# Substitutions in a minibinder against a Spongiibacteraceae polyketide cyclase/dehydrase

The starting design is a helical, 70-residue minibinder set against a Spongiibacteraceae polyketide cyclase/dehydrase and lipid transport protein, possibly a single domain of it.

Target: MIIATFIDNGWTRKMVNVHLARDFDIAADKVWALLEDFGNISWAPGIDKTEVIGEGVGMTRRLHIAGMEPIDEVLTAMDKSAMTFSYNIPRGIPMPVTDYSANAKVTPLGEGRCHVDWYGRAEPVGISEKELGAMLTGTYEMLLQWIHDHLTAA

Starting design: MTIEEAIKEFKEKLKKHNKGMLEMYRGNPAFVKGMFRYVARQLGVEVTEEEAEEAKERLEEFLKKLLEER

Computed backbone of the complex, before any changes:
Amino acid sequence: MIIATFIDNGWTRKMVNVHLARDFDIAADKVWALLEDFGNISWAPGIDKTEVIGEGVGMTRRLHIAGMEPIDEVLTAMDKSAMTFSYNIPRGIPMPVTDYSANAKVTPLGEGRCHVDWYGRAEPVGISEKELGAMLTGTYEMLLQWIHDHLTAA
Amino acid sequence: MTIEEAIKEFKEKLKKHNKGMLEMYRGNPAFVKGMFRYVARQLGVEVTEEEAEEAKERLEEFLKKLLEER
């Protein structure tokens, strides 16, 4: 007798995984100080208002951008000694995806330099896996540049 | 619904964005194209890769004009 398990199309998801990395001529502790303050998104341009709900793991930064529904970004993990954090976007993500999550890591390189890794994953909705990969890559390239510009502004 | 109507709908959404969001779109062409495909699908409009690329280029020109106004 063959025992059948429940299999439906909702269980065979295609998750897109993206990784972007960049070296900074900026000390790791300066980059990390910016990122570990999860409620402070001032390094990202174009946000009209940010609400901070809760504190620590589980906290939400709710981003208000004119013409959009609010975006809720929730801190899901943080290891300050490893300089890593993770988050998801359960509501308002301005991309055709479900189940988006991301994590980042800052690694010292010595001599006032660091390496930043940004990882993201999501299931595409109505676009190809290749197209979502390109969207996320472009997004992470931009956010890494925003972090750089913020920390190097006079 | 037609591809022209989908493009018009996307332009209306862009008009509502602030300068920062418009700069984000301008800096990420894949985001423009992907979001257009999503808007088109929501309107029941199927687009080919060639149509999506053409729409992206038209939307990028529109973004440039919007940013010049800001």

All structures and outcomes here are computed predictions, untested by experiment.

The binder's second helix and the loop before it meet the target around Gly46, Ile65 and Trp146. Its third helix lies against the target's Met95 loop and the helix bearing Glu131 and Met135. Each trial makes one substitution in the incumbent, the best design so far.

## 1. M24L

The binder's Met24 rests on the target's Met142 and Trp146. Does predicted binding get worse or better with M24L?

Most likely neither. Leucine keeps both contacts, suggesting that one medium-sized hydrophobic chain can replace another here. The starting design remains the incumbent.

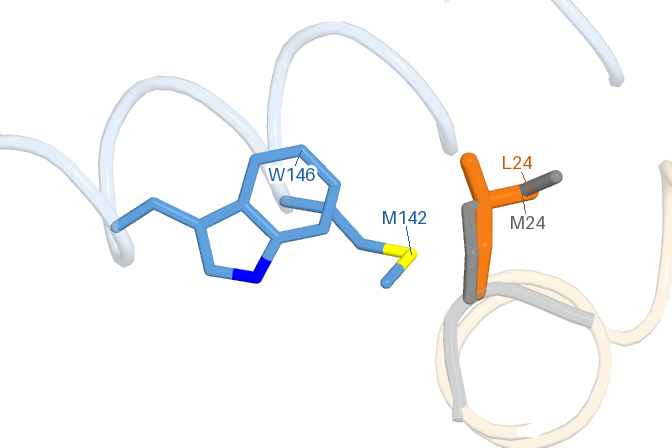
M24L beside Met142 and Trp146, with the old side chain gray, the new one orange and target residues blue. Only one of the repeated predictions is pictured each time, with dashes for its possible hydrogen bonds; the text counts only contacts that most of the models share.

## 2. K16A

The binder's Lys16 only grazes the target's Ala66 and Gly67. What change in binding is predicted for K16A?

None. Alanine is just as peripheral, so the long charged chain probably adds little. The incumbent stays.

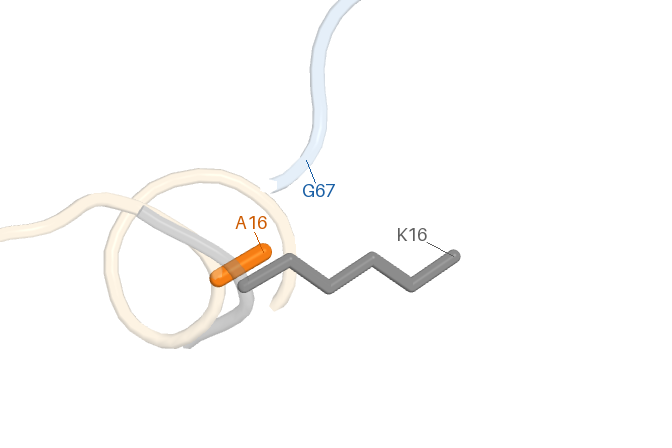
K16A near the target's Gly67.

## 3. A30S

The binder's Ala30, in the third helix, touches the target's Ala134. Is A30S expected to strengthen, weaken or preserve binding?

Preserve it, by this estimate. Serine keeps the contact, and its hydroxyl finds no partner on the target. Alanine stays.

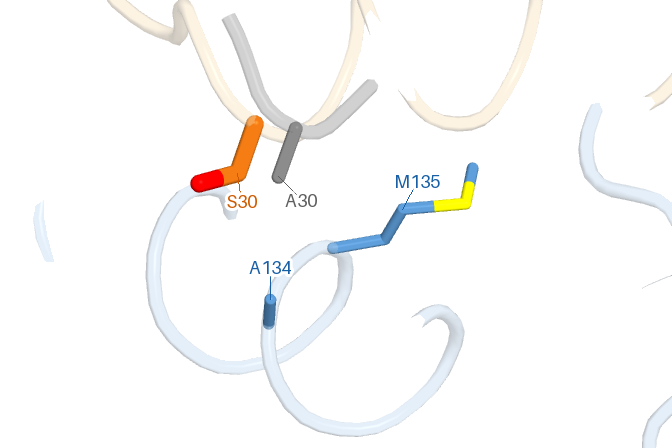
A30S beside the target's Ala134 and Met135.

## 4. A30K

After A30K, which lengthens that same side chain against the target's Ala134, does the modelled binder hold more or less avidly?

Apparently neither. Lysine also reaches the target's Gly138, while the binder's Asn28 trades a backbone hydrogen bond with target Met135 for contact with Met142. The position seems roomy and undemanding, and alanine stays.

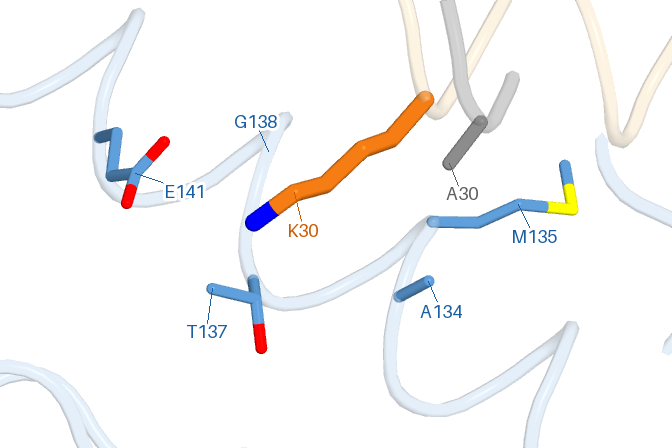
A30K with the target's Ala134, Met135 and Gly138.

## 5. Y38F

The binder's Tyr38, further along the third helix, leans on the target's Pro96. Does predicted binding get worse or better with Y38F?

Far better, most likely. Phenylalanine touches both Met95 and Pro96, and the binder's Lys16, Met24 and Arg41 pick up target Gly67, Thr139 and Val125, respectively. Tyrosine's hydroxyl may have fitted poorly against this largely nonpolar loop. Y38F becomes the incumbent.

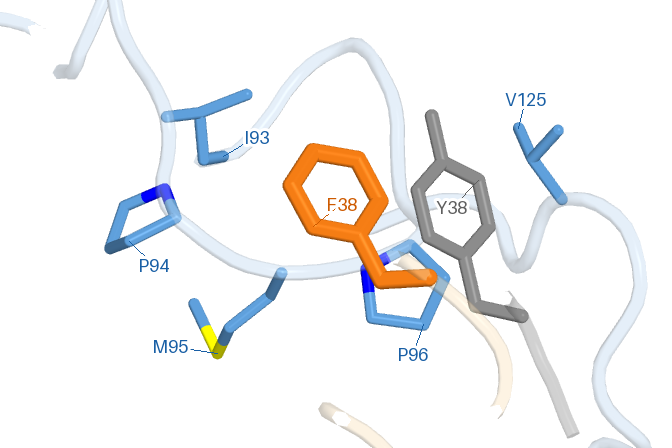
Y38F at the target's Pro94, Met95 and Pro96.

## 6. M21I

The binder's Met21, in the second helix, sits against the target's Ile65. What is the predicted consequence of M21I for binding?

A steep decline. Isoleucine still touches Ile65, but the binder's Lys16 and His17 lose target Gly67, and His17 loses its hydrogen bond to the Ala66 backbone. A stiffer, branched chain may displace this stretch. Methionine stays.

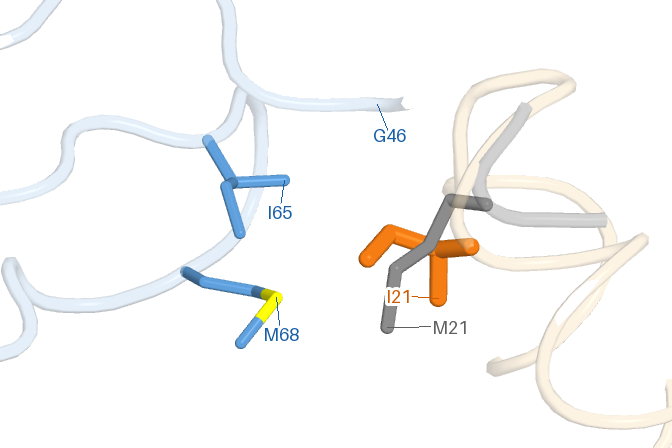
M21I among the target's Gly46, Ile65 and Met68.

## 7. G20P

The binder's Gly20 brushes the target's Pro45 and Gly46. Is G20P estimated to strengthen, weaken or preserve binding?

Preserve it. Proline settles on Pro45, though the binder's Met24 and Met35 give up some packing. Gains and losses may cancel, and glycine stays.

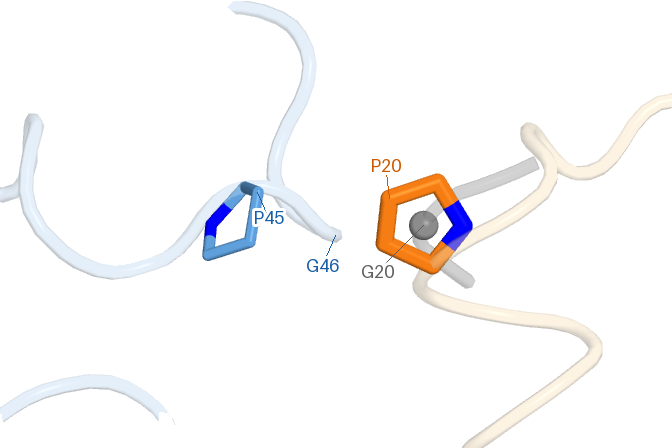
G20P beside the target's Pro45 and Gly46.

## 8. M24E

The binder's Met24 now touches the target's Thr139, Met142 and Trp146. After M24E, is binding predicted to be more or less avid?

Much less avid, it seems. Glutamate retains Met142 and Trp146 but loses Thr139. Pressing a charge against this hydrophobic patch is probably costly. The incumbent stands.

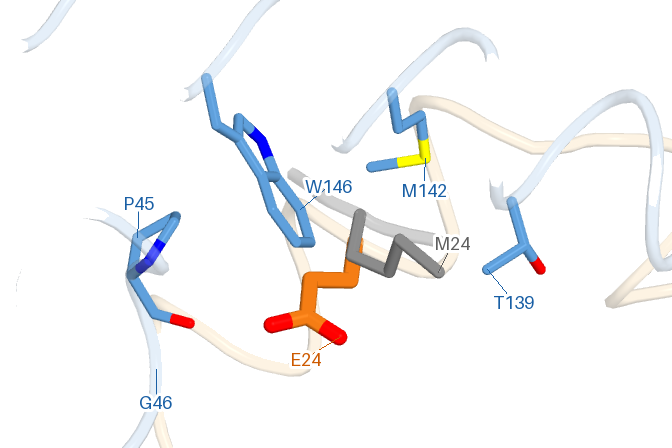
M24E facing the target's Thr139, Met142 and Trp146.

## 9. K33R

The binder's Lys33 makes only glancing contact with the target's Glu131. Does modelled binding get worse or better with K33R?

Worse, most likely. Arginine forms a salt bridge with Glu131, but the binder's Lys16 and His17 lose their hold on the target's Ala66–Gly67 loop. The new pairing may shift the binder at that loop's expense. Lysine stays.

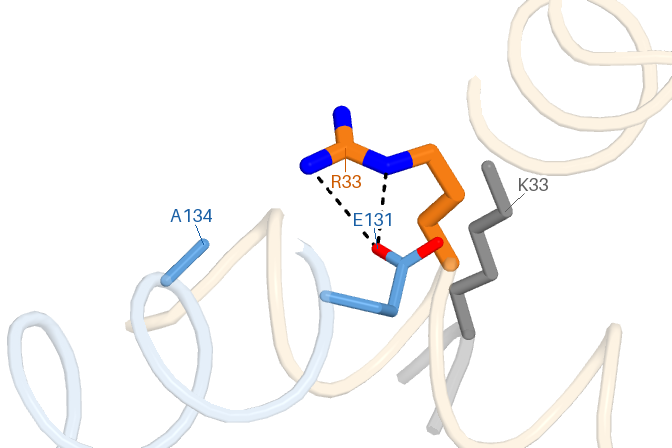
K33R with the target's Glu131 and Ala134.

## 10. M24F

What is predicted for binding when M24F replaces the binder's methionine against target Thr139, Met142 and Trp146?

Improvement. Phenylalanine has the same partners, so the contacts alone do not explain it. A broad, rigid ring may cover the patch more fully than methionine or leucine. M24F joins Y38F in the incumbent.

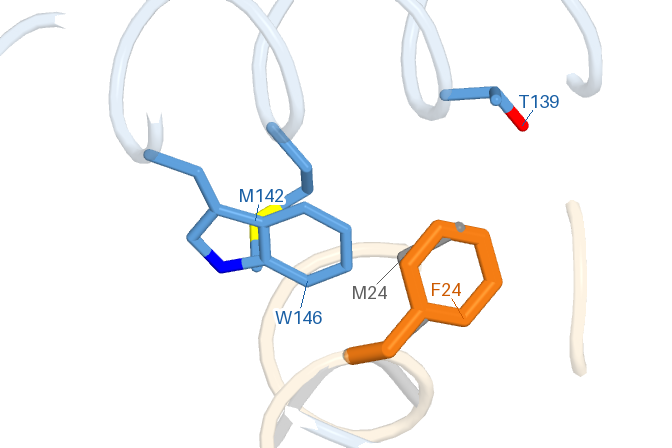
M24F against the target's Thr139, Met142 and Trp146.

## 11. N18D

The binder's loop residue Asn18 nestles against the target's Gly46, hydrogen-bonding to its backbone and to Asp48. Is N18D expected to strengthen, weaken or preserve binding?

Weaken it greatly, by this estimate, and no reliable bound arrangement emerges. Aspartate lacks asparagine's hydrogen-bond donor and would probably repel Asp48. Asparagine stays.

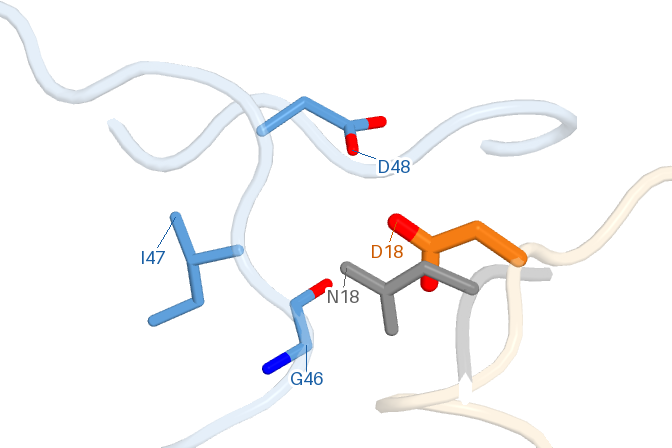
N18D near the target's Gly46, Ile47 and Asp48.

## 12. F38K

The binder's Phe38 now rests on the target's Pro96. After F38K, does the modelled binder hold more or less avidly?

More avidly, it seems. Lysine lies along target Pro94 and Pro96 and hydrogen-bonds to the backbone of Ile93 and Pro94. Its flexible chain may follow the loop better than a ring does. The incumbent now carries Phe24 and Lys38.

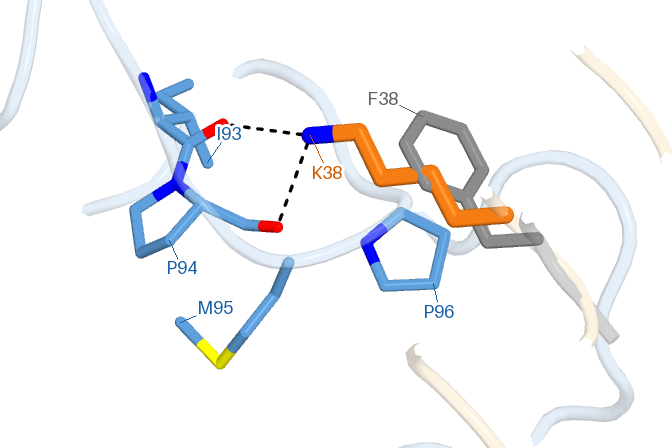
F38K along the target's Ile93, Pro94 and Pro96.

## 13. N18Y

The binder's Asn18 now hydrogen-bonds to the target's Pro45 backbone and Asp48, and touches Gly46. Does predicted binding get worse or better with N18Y?

Far worse, most likely. Tyrosine merely leans on Asp48, with both hydrogen bonds gone. Together with N18D, this suggests the site needs a compact, neutral donor. Asparagine stays.

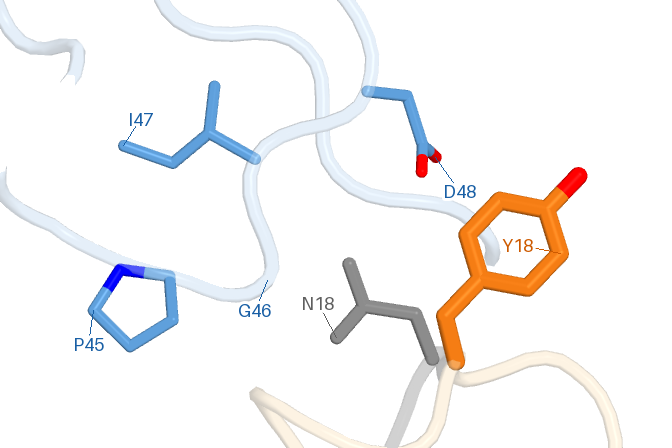
N18Y beside the target's Pro45, Gly46 and Asp48.

## 14. F31I

The binder's Phe31, in the third helix, presses on the target's Met95 and Met135. How would you sum up the predicted effect of F31I on binding?

A sharp decline, with no dependable placement on the target. Isoleucine branches next to the backbone, a shape that may suit neither the helix nor the space by these methionines. Phenylalanine stays.

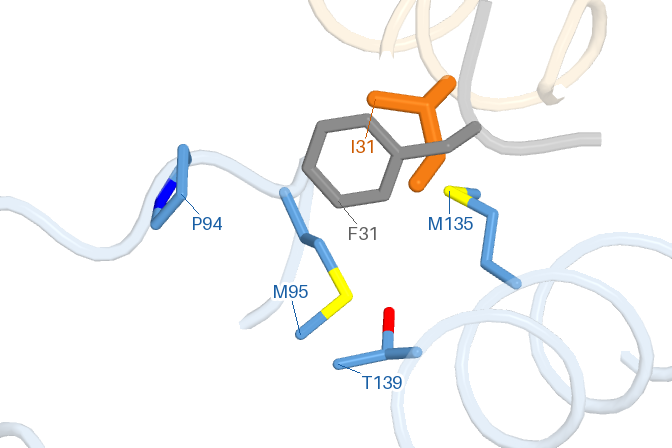
F31I near the target's Met95 and Met135.

## 15. E23L

The binder's Glu23 scarcely reaches the target's Met142. Is E23L estimated to strengthen, weaken or preserve binding?

Preserve it. Leucine is similarly remote, so its hydrophobic surface probably goes unused. The incumbent stays.

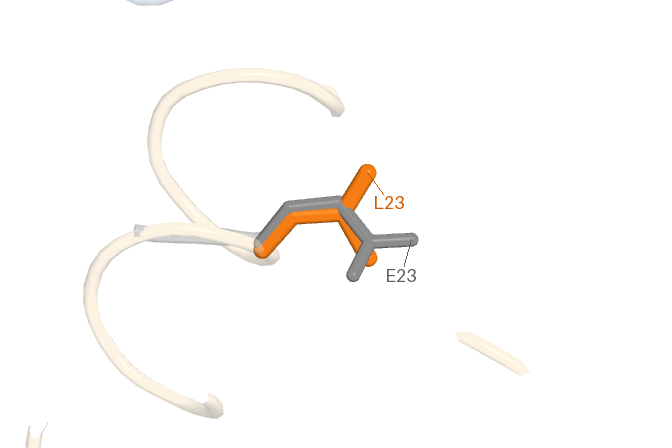
E23L, with no target residue close enough to draw.

## 16. K38L

The binder's Lys38 lies on the target's Pro94 and Pro96 and hydrogen-bonds to the Ile93 and Pro94 backbone. After K38L, is predicted binding more or less avid?

Apparently neither. Leucine gives up the hydrogen bonds but covers Pro94, Met95 and Pro96, suggesting that close nonpolar packing can serve equally well. Lysine stays.

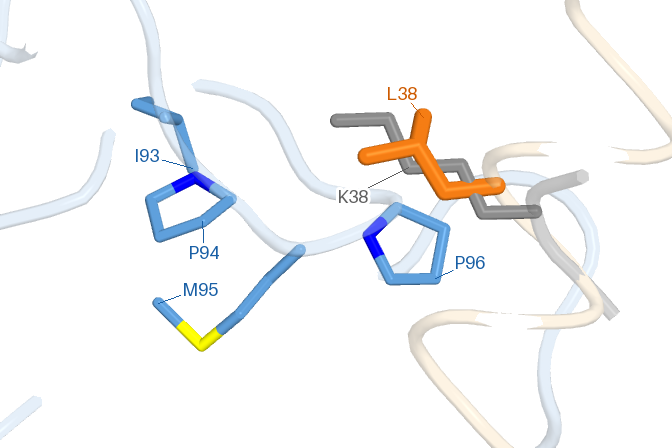
K38L against the target's Pro94, Met95 and Pro96.

## 17. F31L

Does modelled binding get worse or better when F31L replaces the binder's ring against target Met95 and Met135?

Most likely neither. Leucine keeps Met135 and loses Met95. Since it succeeds in holding its place where the equally sized isoleucine does not, shape probably matters more than aromaticity. Phenylalanine stays.

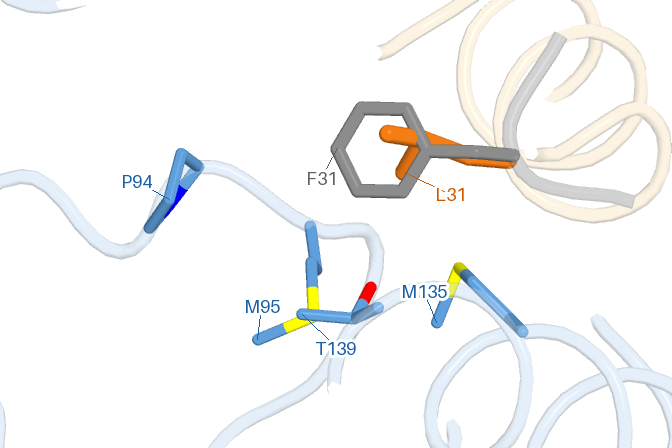
F31L near the target's Met95 and Met135.

## What does this target want from a binder?

The best design comes from trial 12 and differs from the start by M24F and Y38K. It is predicted to bind far better, with a confidently modelled interface.

Final design: MTIEEAIKEFKEKLKKHNKGMLEFYRGNPAFVKGMFRKVARQLGVEVTEEEAEEAKERLEEFLKKLLEER

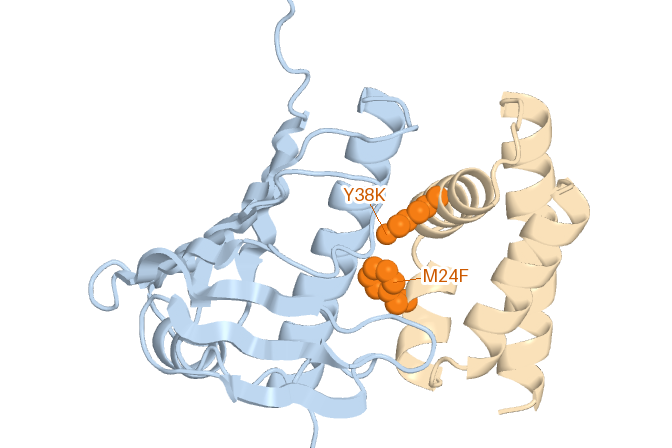
The final complex, with the target pale blue, the binder pale orange and the changed side chains as orange spheres.

The predictions favor hydrophobic anchors at three binder positions: phenylalanine at 24 against target Thr139, Met142 and Trp146; phenylalanine or leucine at 31 against Met135; and methionine at 21 against Ile65. They favor asparagine at binder position 18, hydrogen-bonding to target Asp48 and the nearby backbone. At binder position 38, along the target's Pro94–Pro96 loop, lysine or leucine does best, then phenylalanine, then tyrosine.

They disfavor isoleucine at binder positions 21 and 31, negative charge at 18 and 24, and tyrosine at 18. Arginine at 33 also fares worse despite its salt bridge, so an added contact is best judged alongside what is lost elsewhere. Binder positions 16, 20, 23 and 30 tolerate the substitutions tried, with no predicted gain.